# Side-chain swaps in a minibinder against a DUF4864 protein

The target was a DUF4864 domain-containing protein from Cyanophyceae.

Target sequence: MSNEITNTDKEAIRRIIIAQIEAFKADDGIQAFLYAAPTIRQQFKSVGNFMRMVRGSYQAVYRPRSVLFGELNEMQGMPAQTVYLMAQTGEIVKAVYLMQQQPSKDWRIAGCFLMPMEEI

Starting binder sequence: SIEEKIKKFKEKAGKYLKKKGFPEEKVKQVVENISDKDLKELINKIKDNPYGPLAQSLFFEFMDAVASKVPGVSLSESVKVALYYILVKLIEQ

Co-folded model of the target and the binder:
Amino acid sequence: MSNEITNTDKEAIRRIIIAQIEAFKADDGIQAFLYAAPTIRQQFKSVGNFMRMVRGSYQAVYRPRSVLFGELNEMQGMPAQTVYLMAQTGEIVKAVYLMQQQPSKDWRIAGCFLMPMEEI
Amino acid sequence: SIEEKIKKFKEKAGKYLKKKGFPEEKVKQVVENISDKDLKELINKIKDNPYGPLAQSLFFEFMDAVASKVPGVSLSESVKVALYYILVKLIEQ
Repeated sequence: MSNEITNTDKEAIRRIIIAQIEAFKADDGIQAFLYAAPTIRQQFKSVGNFMRMVRGSYQAVYRPRSVLFGELNEMQGMPAQTVYLMAQTGEIVKAVYLMQQQPSKDWRIAGCFLMPMEEI
Repeated sequence: SIEEKIKKFKEKAGKYLKKKGFPEEKVKQVVENISDKDLKELINKIKDNPYGPLAQSLFFEFMDAVASKVPGVSLSESVKVALYYILVKLIEQ
């Protein structure tokens, strides 16, 4: 239909990211994994592998003290939602969520990578 | 060559850690505990998709293991993110 992301799309993207964070808070790995796009689900193969990676390597995503949405841009042909997460340590971590729209028009998380807060 | 990139990574990582306030003795110990062989193997695993979630997590686990060998050193997420981007910049060049 259109190359533009509508306000409805922006809201839906936010809701998916928030929902996955809430699933992490509840330790609901099955639900957290379902918010990931099919390519991510195939890559990790199991809920257990996915949750182990998040708990071990992505603590600010697993247990953020606060969540602040930043700009929505485009990266690799996908909407790229910046989210600032406060880790339990108080540090701010910049996360970029790559979002993929499914044939159903639902959104799923196709990637989440951490970026430096300042140029290094 | 990959060996030159590893040498440059160790140099830049050391400078970054000093800038972040780690004592110079601790910085030297961290850098010395980075095995060239192990880092080369890691680079070969991640170079085809360095922005994927597996790439960052593999690097974070690697650096956590390195830091665990140095008493009193703990690398925050923000520090590990910065070290990863130092590595990625060298790989991409």

All structures and effects on binding described here were predicted by computation, and none was measured in an experiment.

1. Carrying Y85F, the binder was predicted to bind about as well as the starting design, the first incumbent. Y85, in binder helix 5, rested against target M115 and P116, and phenylalanine did the same. The tyrosine hydroxyl therefore seemed to add little to this nonpolar contact. The swap was not kept.

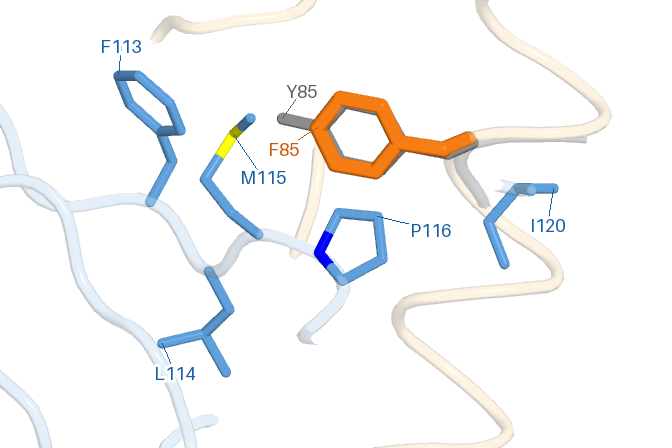
Y85F beside target F113, L114, M115, P116 and I120, with the old side chain in gray, the new one in orange and target residues in blue. The close-ups each come from a single predicted structure, whose polar contacts are dashed; some don't hold up in repeat predictions, and the text doesn't count them.

2. Taken on its own, E61F appeared to disfavor binding in the prediction. E61, in binder helix 4, only grazed target S57, and with phenylalanine there the binder could not be placed reliably on the target. So faint an original contact did not explain the loss. E61 stayed.

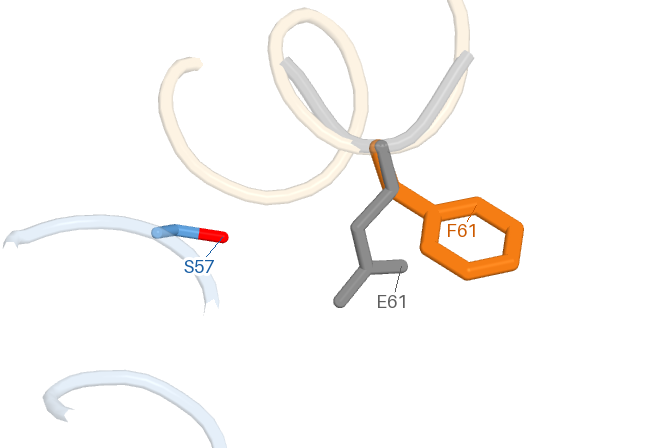
E61F near target S57, with the variant laid onto the earlier design's pose.

3. Predicted affinity for the I86T variant stayed about the same. I86, in binder helix 5, lay against target I120, and the smaller, more polar threonine still reached that residue, although the binder sat differently on the target. The contact apparently did not need a full isoleucine, but the changed pose made the comparison less direct. The incumbent was retained.

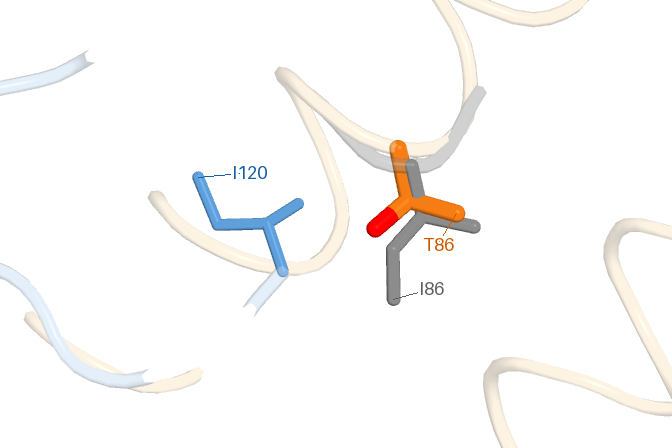
I86T beside target I120, with the old binder laid onto the new pose.

4. For the L58K variant, binding was expected to be on par with the incumbent's. Position 58 lay in binder helix 4, and neither leucine nor lysine made a consistent contact with the target from there. The added charge was probably tolerated because it stayed out of the interface. The swap was not carried forward.

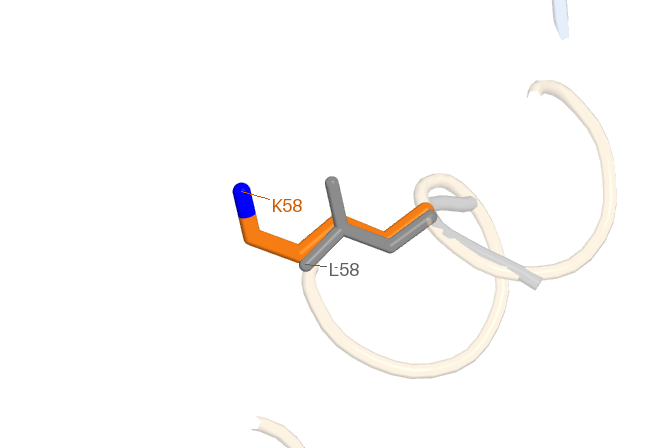
L58K, with no target residue close enough to be drawn.

5. S76A was a predicted loss for binding. S76 sat in a binder loop, in marginal contact with target E91, and the alanine design gave no dependable bound structure. A serine hydroxyl can donate a hydrogen bond to a carboxylate or stabilize the start of a helix, and alanine can do neither. Either role might have mattered, but the light contact did not settle the cause. S76 was kept.

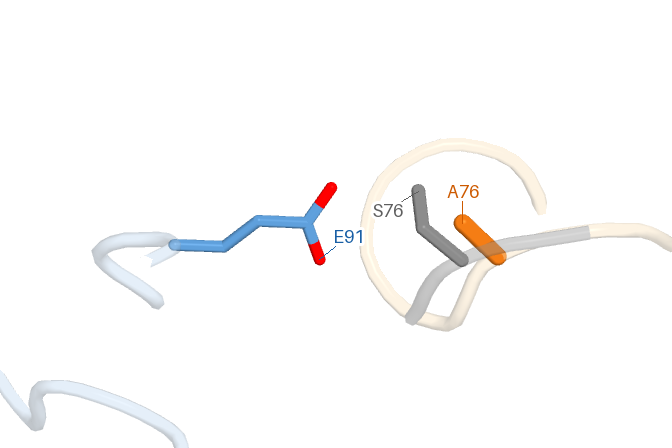
S76A beside target E91.

6. Adding V81L to the binder was predicted to make binding weaker. V81, in binder helix 5, nestled against target L114, M115 and P116, where a strand runs into a loop. With leucine, the binder's position became uncertain. Both side chains are hydrophobic, so the likelier problem was fit, with the bulkier leucine crowding a closely packed spot. The incumbent stood.

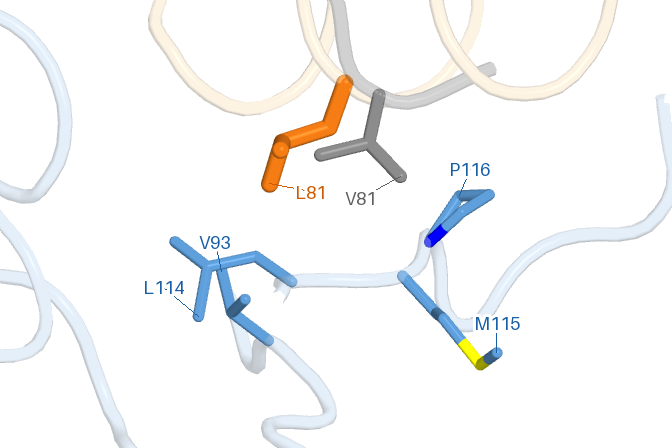
V81L among target V93, L114, M115 and P116.

7. Carrying E77Q, the design was predicted to be a much stronger binder than the incumbent. E77, in binder helix 5, had lain against target Q59 and A60 and hydrogen-bonded to their backbone. Q77 kept those bonds, added one to the backbone of target S57, and shifted its packing to target Y58 and L114.

A charged glutamate side chain can only accept hydrogen bonds, whereas the similarly sized glutamine can also donate them to backbone carbonyls. A neutral amide is also less costly to bury beside nonpolar groups. Both properties plausibly suited this site. E77Q was carried forward in the new incumbent.

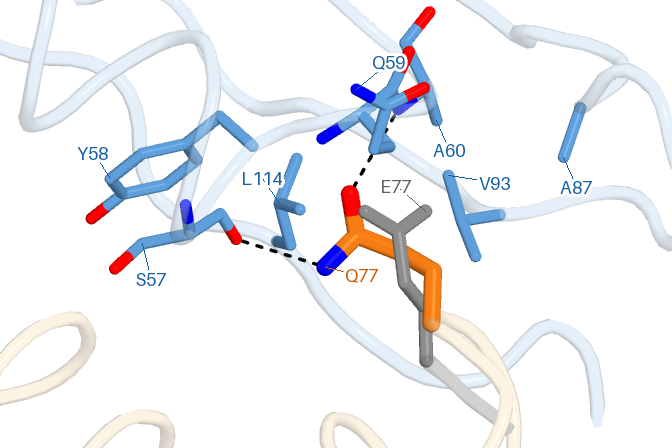
E77Q among target S57, Y58, Q59, A60, A87, V93 and L114.

8. By itself, Y84F appeared to disfavor modelled binding. Y84, in binder helix 5, leaned on F113 in a target strand, while F84 made no lasting contact with the target. The swap removed only the hydroxyl, so that group may have helped to hold the ring in place or extend its reach, although no hydrogen bond from it to the target was seen. Y84 was retained.

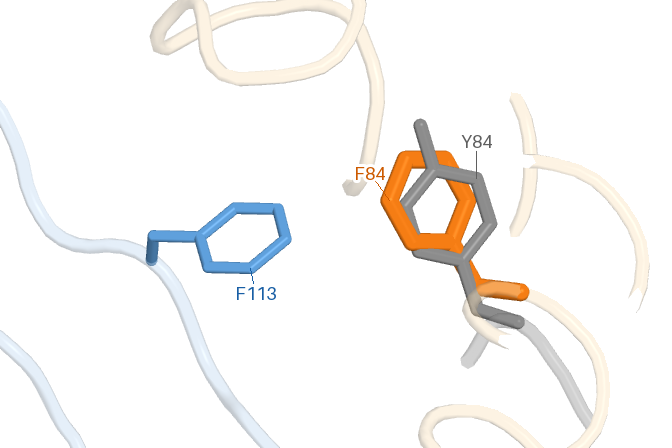
Y84F beside target F113.

9. Predicted affinity for the L54K variant went down sharply. L54, in binder helix 4, packed against Q43 and F44 on a target helix, and lysine touched the same residues. Elsewhere, binder K20 gained a salt bridge to target E118, and binder S57 a hydrogen bond to target S57. Hydrogen bonds were lost from binder S76 to target E91 and from binder Q77 to the backbone of target A60.

Placing a charge next to the nonpolar ring of target F44 was probably costly, and the new polar contacts evidently did not compensate. The incumbent was unchanged.

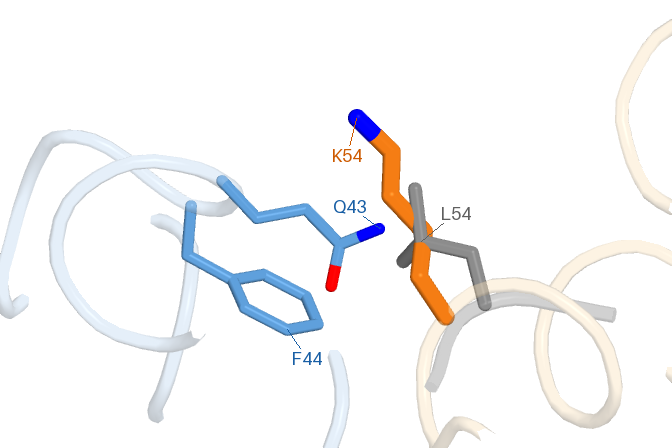
L54K beside target Q43 and F44.

10. For the V81N variant, the expectation was binding on par with the incumbent's. Asparagine at this helix 5 position stayed against target L114 but gave up valine's contacts with M115 and P116. Binder Q77 also lost its bonds to the backbone of target S57 and A60. In exchange, binder K20 formed a salt bridge with target E118, and binder P53 and F60 reached target F44 and L114, respectively.

These changes may have cancelled out. Asparagine is closer to valine in volume than leucine is, so together with design 6 the result suggested that bulk mattered more than polarity here. V81 stayed.

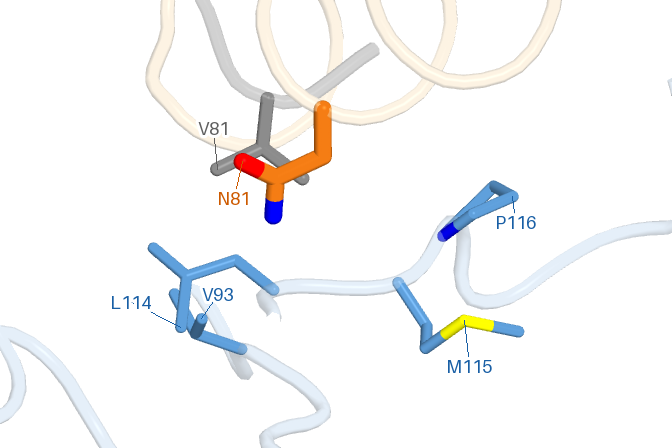
V81N among target V93, L114, M115 and P116.

11. S78W was a large computed loss for binding. The small S78, in binder helix 5, sat against target E91, whereas tryptophan lay across target V93, P116 and M117. The hydrogen bonds from binder S76 to target E91 and from binder Q77 to the backbone of target A60 disappeared. The large ring seemed to find new hydrophobic surface at the price of displacing its polar neighbors. The swap was dropped.

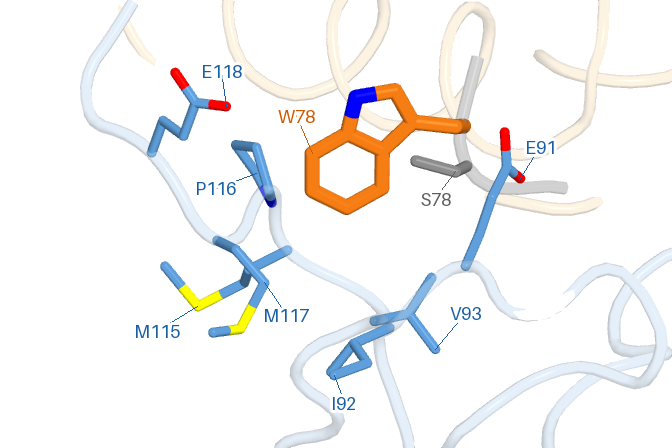
S78W among target E91, I92, V93, M115, P116, M117 and E118.

12. Adding Q56L was expected to make binding far weaker. Q56, in binder helix 4, lay along target F113 and L114 and hydrogen-bonded to the L114 backbone. The leucine design had no trustworthy bound arrangement, so its contacts could not be read. Leucine is roughly as large as glutamine but has no polar group, which pointed to the bond with the target strand as the likely missing piece. Q56 was kept.

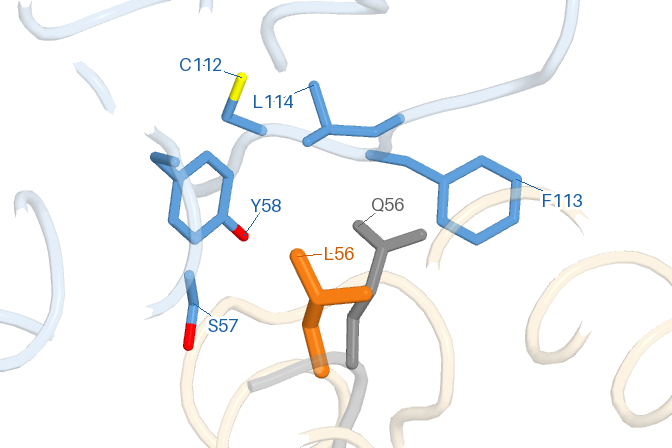
Q56L among target S57, Y58, C112, F113 and L114.

13. Carrying Y84L, the binder was predicted to be much weaker than the incumbent. The swap removed the helix 5 ring that had met target F113, and the complex no longer took on a well-defined form. Taken with design 8, this suggested that the whole tyrosine was useful, since losing the hydroxyl hurt and losing the aromatic ring as well hurt more. The incumbent remained.

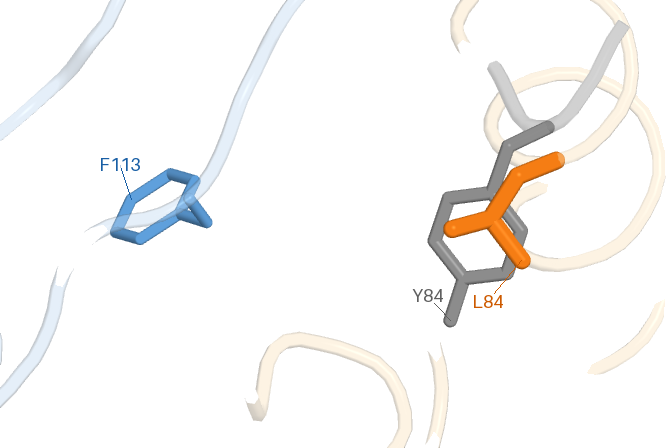
Y84L beside target F113.

14. Taken alone, L54Q appeared to disfavor predicted binding. Glutamine at this helix 4 position held on to target F44 but lost leucine's contact with target Q43. Binder P53 newly touched target F44 and binder S57 hydrogen-bonded to target S57, without making up the difference. As in design 9, the site seemed to prefer a hydrophobic side chain, with a neutral polar group costing less than a charged one. L54 stayed.

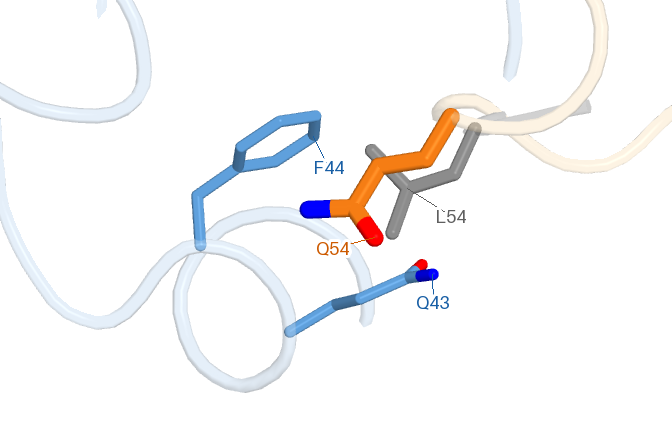
L54Q beside target Q43 and F44.

15. Predicted affinity for the Q56R variant fell steeply. Where binder Q56 had packed against target F113 and L114 and bonded to the L114 backbone, arginine left the binder without a reliable placement. Arginine can donate hydrogen bonds, but it is longer, charged and unable to accept them through its side chain. Polarity alone was apparently no substitute for the size and geometry of the amide. The swap was not kept.

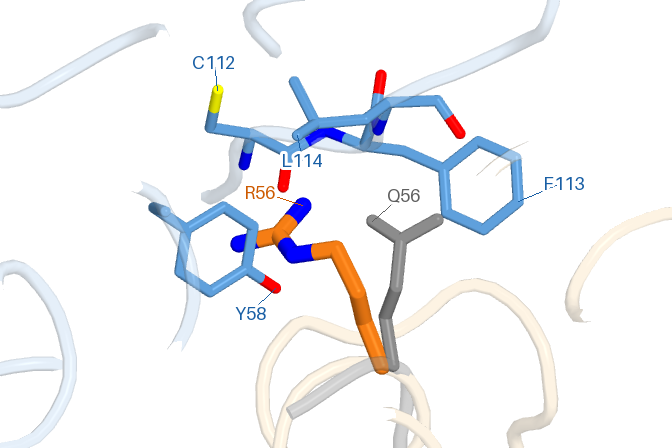
Q56R among target Y58, C112, F113 and L114, with the variant laid onto the earlier design's pose.

16. For the F60H variant, binding was expected to be much stronger than the incumbent's. F60, in binder helix 4, rested on target S57, and so did histidine. The contacts changed elsewhere: binder P53, Q77 and Y85 gained packing against target F44, Q59 and F113, respectively, while binder S76 lost its hydrogen bond to target E91.

A smaller, polar ring may have been a better neighbor for serine and let both binder helices settle more closely, though the unchanged local contact did not itself explain the gain. F60H joined E77Q in the new incumbent.

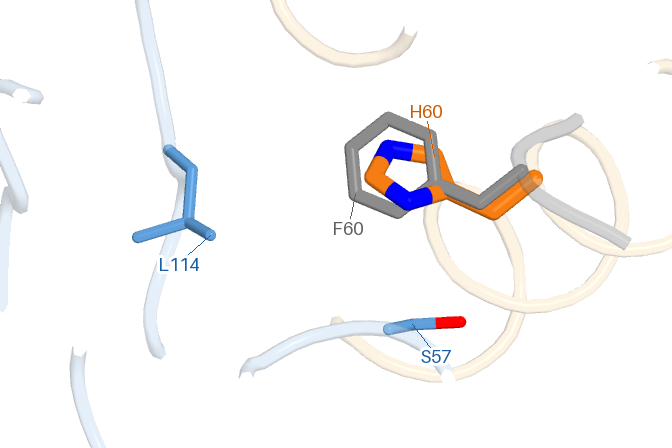
F60H beside target S57 and L114.

17. Q56V was a modelled loss for binding. In this incumbent, binder Q56 hydrogen-bonded to target Y58 as well as to the L114 backbone, and lay against target F113 and L114. Valine merely touched target Y58. Short and nonpolar, it could form no side-chain hydrogen bonds and apparently could not reach the strand. As with leucine and arginine, the result was consistent with a need for glutamine's amide at this distance from helix 4. Q56 was retained.

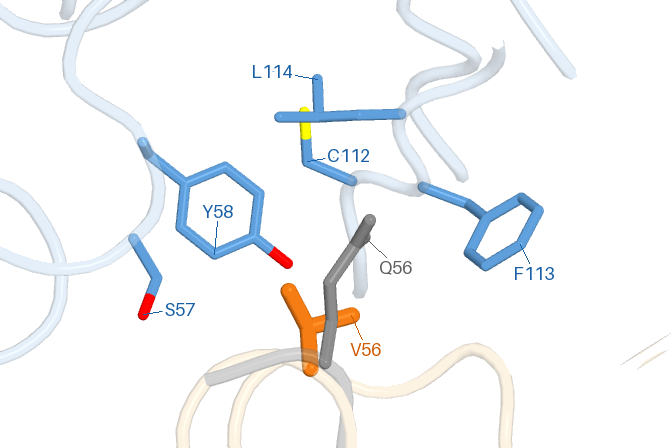
Q56V among target S57, Y58, C112, F113 and L114.

18. Adding Y85L to the binder was predicted to weaken binding greatly. Y85, in helix 5, covered target F113, M115, P116 and I120. Leucine touched the same residues, and binder Y16 even gained a hydrogen bond to target E118, so the contacts did not account for the drop. Phenylalanine had been tolerated in the starting design, which suggested that a broad aromatic face fitted this patch better than a branched aliphatic chain. The swap was dropped.

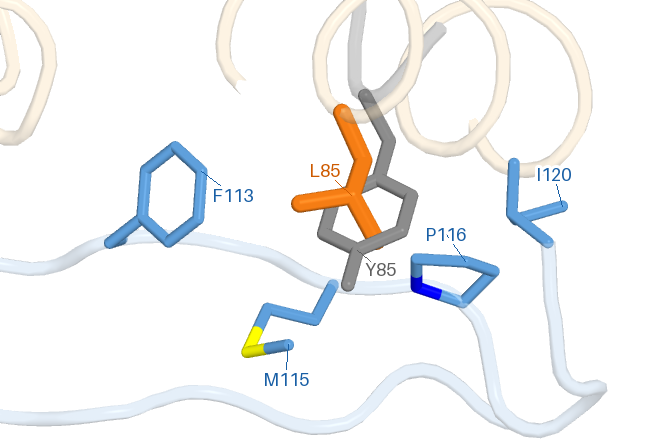
Y85L among target F113, M115, P116 and I120.

The best design overall carried E77Q and F60H. It was predicted to bind far better than the starting design, and its interface was modelled with confidence.

Final binder sequence: SIEEKIKKFKEKAGKYLKKKGFPEEKVKQVVENISDKDLKELINKIKDNPYGPLAQSLFHEFMDAVASKVPGVSLSQSVKVALYYILVKLIEQ

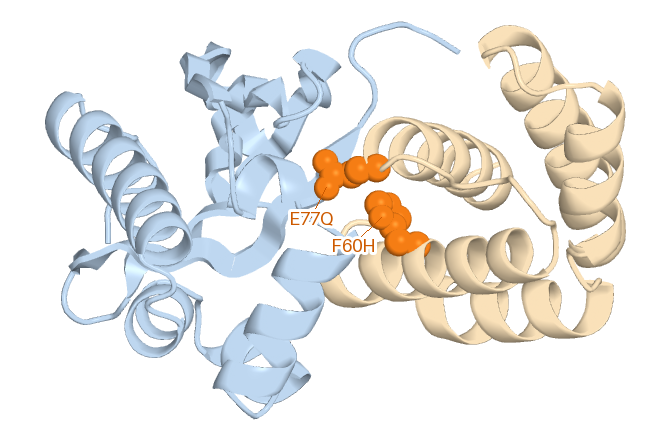
The whole final complex, with the target in pale blue, the binder in pale orange and the side chains changed by E77Q and F60H as orange spheres.

The predictions favored a binder that met this target mainly through helices 4 and 5, with neutral amides placed against the target's backbone. Binder Q56 bonded to target Y58 and the L114 backbone, and binder Q77 to the backbone of target Q59 and A60. At binder position 60, histidine was preferred to phenylalanine opposite target S57. Around these polar contacts, the favored binder residues were a hydrophobic L54 against target Q43 and F44, a tyrosine at 84 against target F113, and an aromatic ring at 85 over target M115 and P116. Compact side chains suited the start of helix 5, with serines at 76 and 78 near target E91 and a valine-sized residue at 81 against target L114.

On the binder, the predictions disfavored extra bulk at 78 and 81, polar or charged residues at 54, leucine at 85, alanine at 76, phenylalanine at 61, and every replacement tried for Q56 and Y84. Positions 58 and 86 each tolerated the swap tested. Added contacts elsewhere did not rescue predicted binding when a central side chain appeared poorly matched to its patch of the target.